# Designing a minibinder against a P-II nitrogen regulator

The target is a P-II family nitrogen regulator from Gammaproteobacteria: MFWVTAIVRPFKLSEVYEKLVSDGVGGMTVTEVKGFGNQRADTEVYRGNTYTSRFVPKAKIEMAVSEDELERVLQSIMEASKTGSPGDGKIFVWKLEQAIRIRTAEINGDAI

The starting design is a 65-residue minibinder: QFRPYLPLFKESLIYIIEEYGGDPKIWKKEKKQFQKFLEKMLKIFKKEGDEEAVAMVKEMFSMLN

This is the structural model for those sequences.
Amino acid sequence: MFWVTAIVRPFKLSEVYEKLVSDGVGGMTVTEVKGFGNQRADTEVYRGNTYTSRFVPKAKIEMAVSEDELERVLQSIMEASKTGSPGDGKIFVWKLEQAIRIRTAEINGDAI
Amino acid sequence: QFRPYLPLFKESLIYIIEEYGGDPKIWKKEKKQFQKFLEKMLKIFKKEGDEEAVAMVKEMFSMLN
């Protein structure tokens, strides 16, 4: 089982959410975050070509997924969030050692 | 359910305008995508009868022009 963190454009939040619900993802958390970056890849004529640190508004979407759901979930996030432009974001995948449902003490696959 | 994120959406729009609004090629693409998103949000909030959220979405439409 895995923990998935997707950092996406805020205006992609609704499309990512809806696709994951359609895929049967049982729960996810959303956090408003700021990305640290210097991206003005193709606009330097108007803004100057300077290394400028700027915090970028992003949506962070996190969920636990089973091993057999992982590939489908990753593809769904990619398809829903991709524009092809710089700033589309990133997906991070971590292996989970344990998951516990607090109410029932159910563990791992039964907790997610 | 997206109502709590309206301030984040507006902040994202401000960022896109400031970073890309002076580049016609990038702006055309970014504007089109944000416009499609706002049309979706407007439909959702109108169906819910959320007049305050509708007003915020309309404000964001005016910022694109």

The site on the target includes a helical stretch carrying Pro10, Phe11, Leu13, Ser14, Tyr17 and Glu18, and strands that contribute Val30, Glu32, Lys34, Val56 and Pro57. Loops add Arg9, Arg47, Arg54, Thr83 and Ser85. The binder meets this surface mainly with its N-terminal loop and first two helices.

All structures here come from computation, and every gain, loss or lack of change is an estimate rather than a measurement. Each design is made from the current lead, the best design so far, and compared with it.

## 1. F2L/E11S

With F2L/E11S, predicted binding is reduced. In the starting design, the binder's Phe2 lies against the target's Ser14 and Tyr17, while its Glu11 forms a salt bridge with the target's Lys34 and touches Pro57. Leucine gives up the aromatic face, and serine the charge and reach. The variant has no reliable docked position, and either swap could be responsible. Neither is kept.

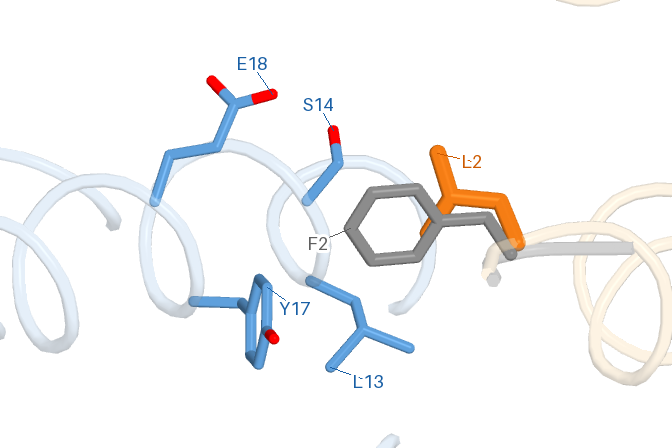
The F2L swap beside the target's Leu13, Ser14, Tyr17 and Glu18, with the old side chain gray, the new one orange and target residues blue. Throughout, dashed lines are the polar contacts of just the one model drawn; the discussion ignores those that don't recur across predictions.

## 2. L8N

The L8N design is expected to be a weaker binder. Leu8, on the binder's first helix, rests against the target's Pro10 and Glu32. Asparagine is similar in size but polar, and probably makes a poor partner for the proline ring. The model cannot place this variant with confidence, and leucine stays.

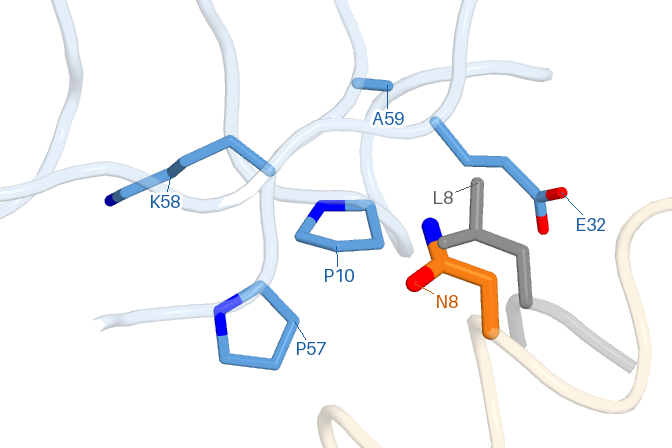
L8N, with the target's Pro10, Glu32, Pro57 and Lys58.

## 3. F37E

F37E is expected to reduce affinity, and no dependable complex emerges. Phe37, on the binder's second helix, is one of several side chains gathered around the target's Phe11. Glutamate likely suffers by replacing a ring-to-ring contact with a charge that prefers water. The starting design remains the current lead.

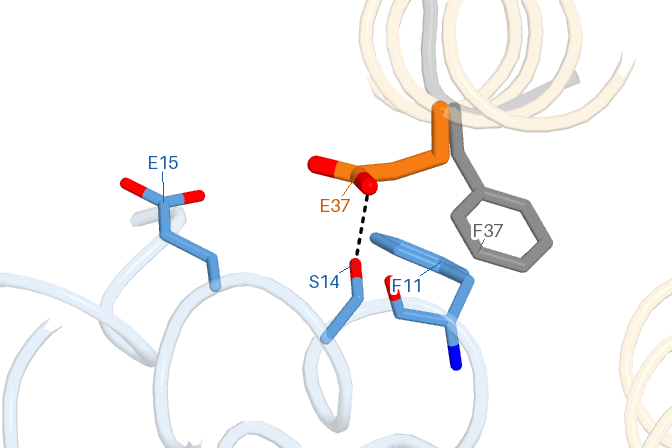
F37E near the target's Phe11, Ser14 and Glu15.

## 4. Y15F/M41H

Y15F/M41H gives a poorer predicted binder, whose placement is uncertain. The binder's Tyr15 lies across the target's Arg54, Val56 and Pro57, whereas Met41 only grazes the target's Ser14. Phenylalanine keeps the ring but drops the hydroxyl, and histidine brings polarity to a hydrophobic helix position. The old contacts do not tell us which matters, and both swaps are discarded.

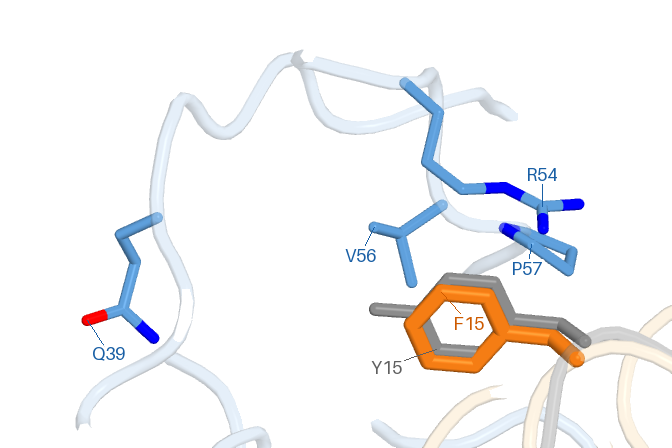
Y15F among the target's Gln39, Arg54, Val56 and Pro57.

## 5. L8T

With L8T, the modelled interface deteriorates sharply, leaving no trustworthy arrangement of the two chains. Threonine is shorter than leucine, partly polar and β-branched, which makes it less comfortable in a helix. Together with L8N, this suggests that the target's Pro10 needs a full nonpolar side chain opposite it. The binder keeps Leu8.

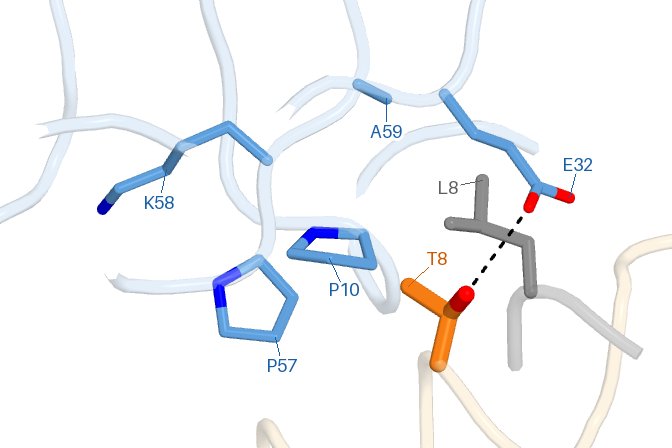
L8T, shown with Pro10, Glu32, Pro57 and Lys58 of the target.

## 6. I26L/F37Y

Predicted binding is reduced for I26L/F37Y. The binder's Ile26 has no consistent contact with the target, while Phe37 sits against the target's Phe11. Tyrosine's hydroxyl may be unwelcome there, which would fit the result with glutamate, but leucine could also disturb the binder's own packing. The variant docks too uncertainly to show either effect, and it is set aside.

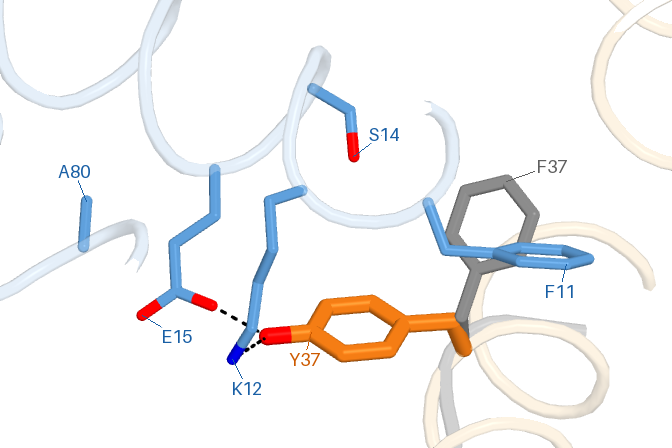
F37Y beside the target's Phe11, Lys12, Ser14 and Glu15.

## 7. D23S

D23S leaves predicted binding essentially unchanged. Asp23, in the loop between the binder's first two helices, only brushes the target's Asp42, and serine makes no lasting contact. The side chain appears to contribute little directly, and both residues are at home in loops. With nothing gained, Asp23 stays.

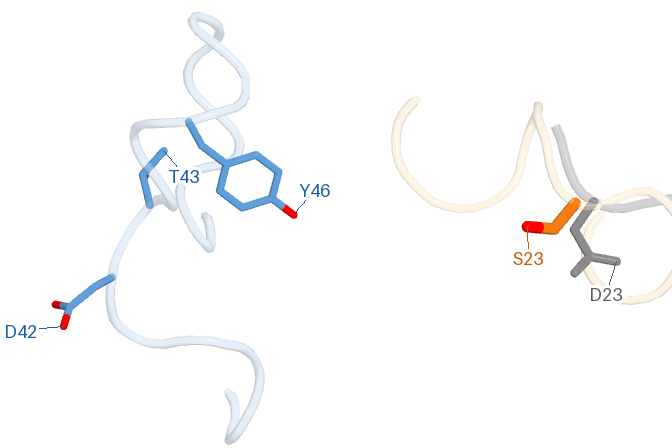
D23S near the target's Asp42, Thr43 and Tyr46.

## 8. E30D

The E30D design is expected to be a much weaker binder. Glu30, on the binder's second helix, forms a salt bridge with the target's Arg9. Aspartate keeps the charge but is one methylene shorter and less favorable in a helix. The model finds no convincing binding mode, plausibly because the carboxylate no longer reaches the arginine well. Glu30 is retained.

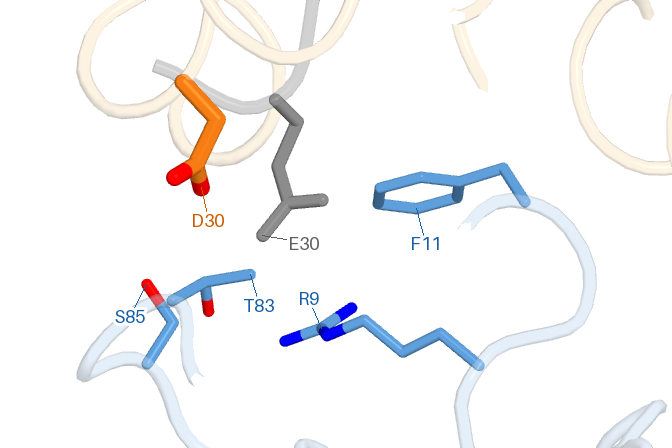
E30D, with the variant laid onto the earlier design's pose, beside the target's Arg9, Phe11, Thr83 and Ser85.

## 9. Q33M

With Q33M, the modelled interface improves. Gln33, on the binder's second helix, lies against the target's Phe11 and Thr83, and methionine touches the same pair. The gain therefore probably comes from the character of the contact: a flexible, nonpolar thioether suits an aromatic ring and a threonine methyl better than an amide does. This design becomes the current lead.

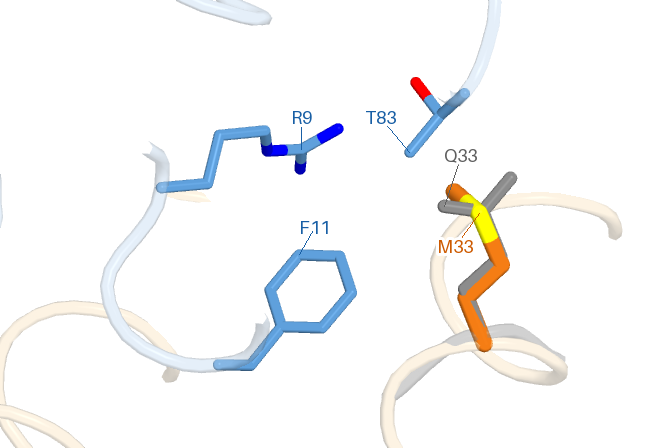
Q33M with the target's Arg9, Phe11 and Thr83.

## 10. E11A/F34K

E11A/F34K makes a far poorer predicted binder. Alanine at binder position 11 cannot form glutamate's salt bridge to the target's Lys34. Lysine at binder position 34 replaces a ring that contacts the target's Phe11 and brings a positive charge near Arg9. Either could explain why the complex is no longer modelled reliably, so the Q33M design stands.

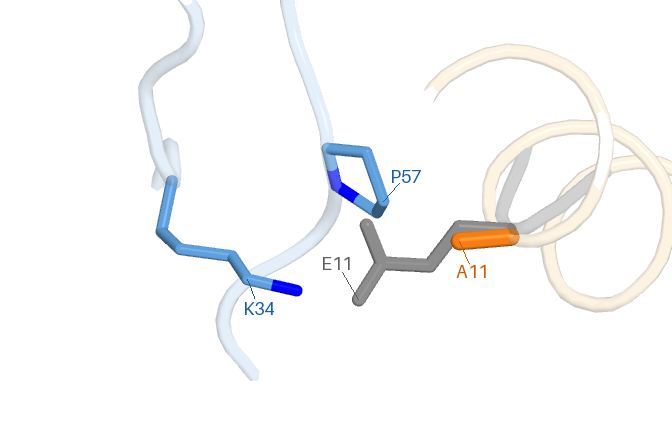
E11A opposite the target's Lys34 and Pro57.

## 11. D23P

Predicted binding is greatly reduced by D23P, and the binder's position becomes uncertain. Asp23 has no stable contact with the target in the current lead, so lost contacts do not explain this. Since serine is tolerated, the likelier cause is proline's constrained backbone, which may distort the loop joining the two binding helices. The swap is dropped.

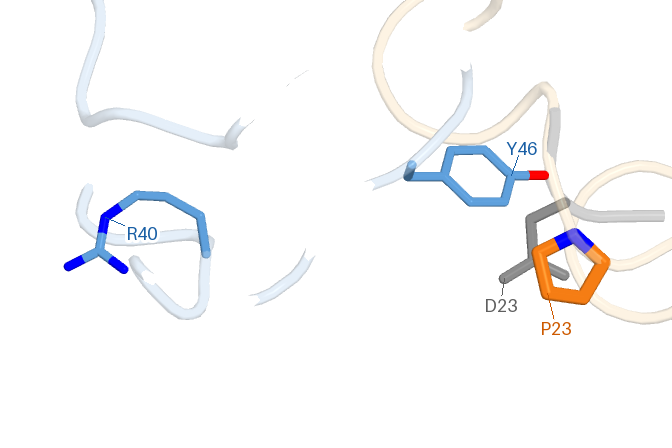
D23P near the target's Arg40 and Tyr46.

## 12. Y5N/K40M

Y5N/K40M is expected to reduce affinity substantially. The binder's Tyr5 spans the target's Leu13, Val30 and Glu32, a surface too broad for asparagine to cover. Its Lys40 hydrogen-bonds to the target's Ser14 and pairs with Glu18, interactions that depend on an amino group methionine lacks. No credible complex results, and the two effects cannot be separated. The current lead is unchanged.

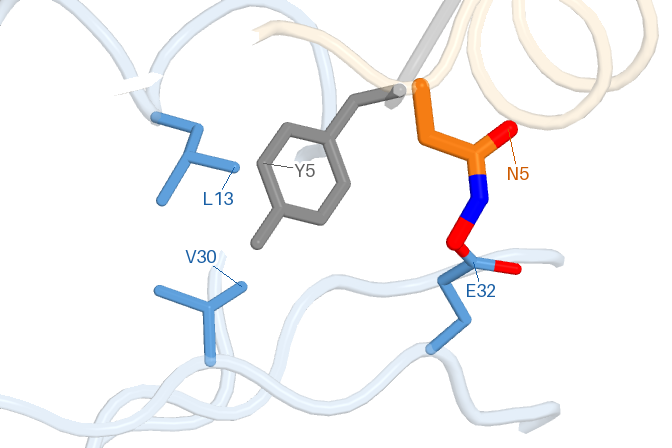
Y5N facing the target's Leu13, Val30 and Glu32.

## 13. S12E

The S12E design is expected to be a much stronger binder. Ser12, on the binder's first helix, touches only the target's Pro10. Glutamate extends along Arg9, Pro10 and Phe11, forms a salt bridge with Arg9 and accepts a hydrogen bond from the backbone of Phe11. Its length and charge seem well matched to these two neighboring donors.

Meanwhile, the binder's Phe9 trades its contact with the target's Leu13 for one with Phe11. The current lead now carries S12E/Q33M.

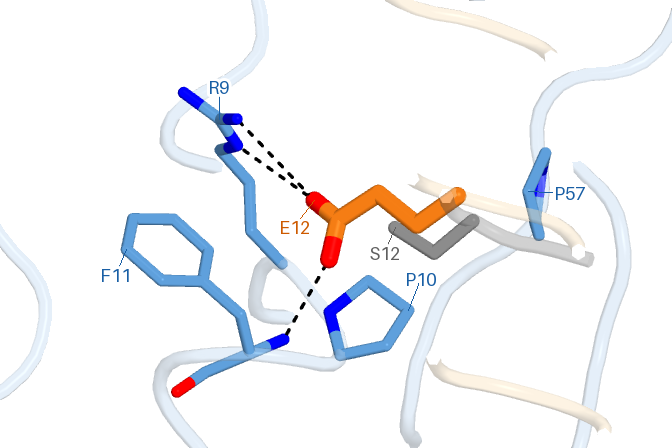
S12E with the target's Arg9, Pro10, Phe11 and Pro57.

## 14. F34Y

With F34Y, predicted binding is about the same. Tyrosine at binder position 34 meets the target's Phe11 just as phenylalanine does. The ring seems to provide the contact, with the hydroxyl accommodated but adding no new partner. The current lead keeps Phe34.

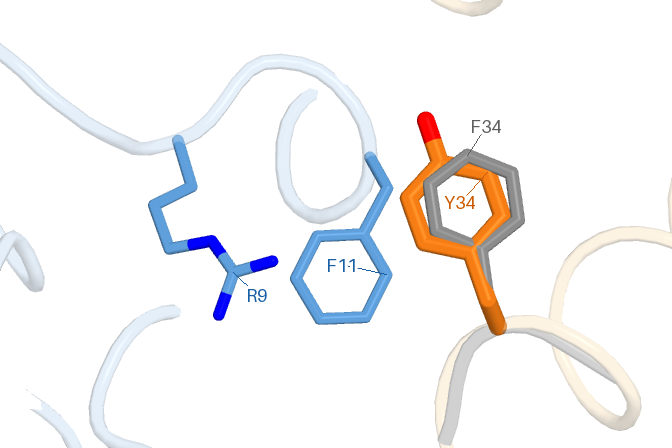
F34Y beside the target's Arg9 and Phe11.

## 15. E12M

The modelled interface deteriorates severely with E12M. Methionine has roughly the reach of the binder's Glu12, but it cannot form the salt bridge to the target's Arg9 and is a poor acceptor for the Phe11 backbone. No well-defined complex is obtained. Taken with the serine comparison, this suggests that the position needs the carboxylate and that filling the space is not enough. Glu12 stays.

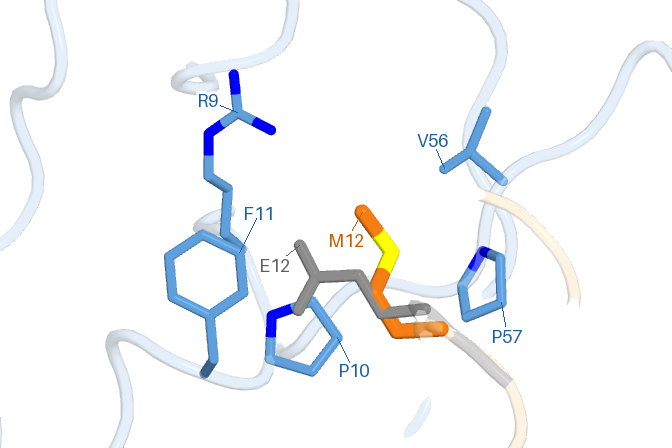
E12M among the target's Arg9, Pro10, Phe11, Val56 and Pro57.

## 16. F2W/I16L

F2W/I16L is expected to enhance affinity. In the current lead, the binder's Phe2 lies against the target's Leu13, Ser14 and Tyr17, and tryptophan meets the same residues with a broader ring. At binder position 16, both isoleucine and leucine only skim the target's Arg9. The indole may cover its patch more fully, or leucine may steady the first helix, but neither swap is tested alone. Both are carried forward.

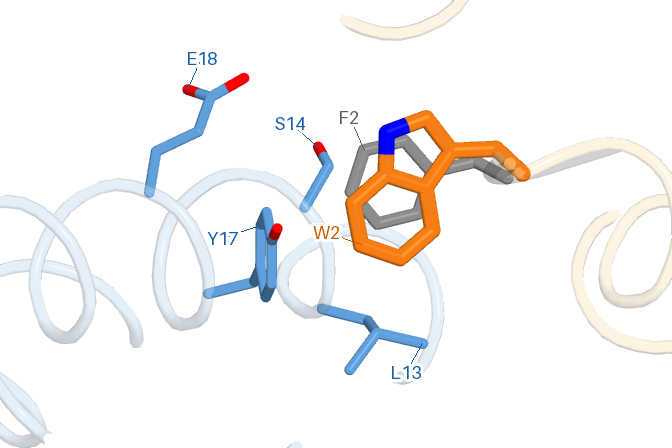
F2W against the target's Leu13, Ser14, Tyr17 and Glu18.

## What the target wants from a binder

The best design overall carries F2W/S12E/I16L/Q33M. It is a far better predicted binder than the starting design, and its interface is modelled with confidence.

Its sequence is: QWRPYLPLFKEELIYLIEEYGGDPKIWKKEKKMFQKFLEKMLKIFKKEGDEEAVAMVKEMFSMLN

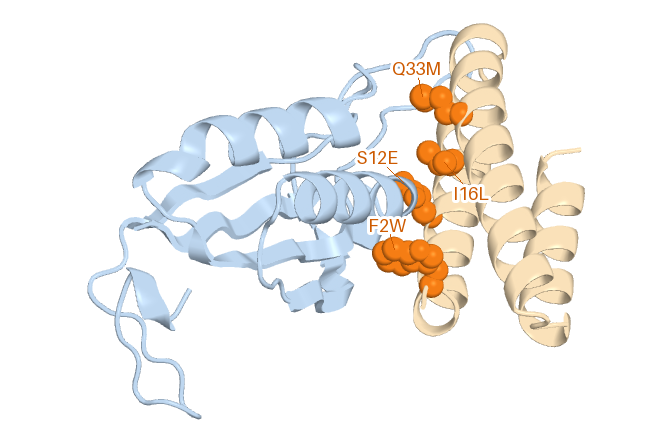
The final complex, with the target pale blue, the binder pale orange and the side chains that differ from the start as orange spheres.

The predictions favor a nonpolar enclosure for the target's Pro10 and Phe11, supplied by the binder's Leu8, Phe9, Met33, Phe34 and Phe37. Methionine is preferred to glutamine at position 33, and position 34 accepts phenylalanine or tyrosine. They also favor glutamates at binder positions 12 and 30, both paired with the target's Arg9, with Glu12 reaching the Phe11 backbone as well. That swap at position 12 gives the largest predicted gain.

Around this center, the best model has the binder's Trp2 against the target's Leu13 and Tyr17, Tyr5 over Leu13 and Val30, and Tyr15 against Arg54 and Val56. Salt bridges join the binder's Glu11 to the target's Lys34, and its Lys40 to the target's Glu18. These binder positions are changed only in paired swaps, so their individual importance is less certain. The binder's Glu18 and Glu19 also pair with the target's Arg54 but are never varied.

The predictions argue against small polar residues at binder position 8, an acid at 37, a shortened acid at 30, loss of the carboxylate at 12, and proline at loop position 23, even though that position has no steady contact with the target.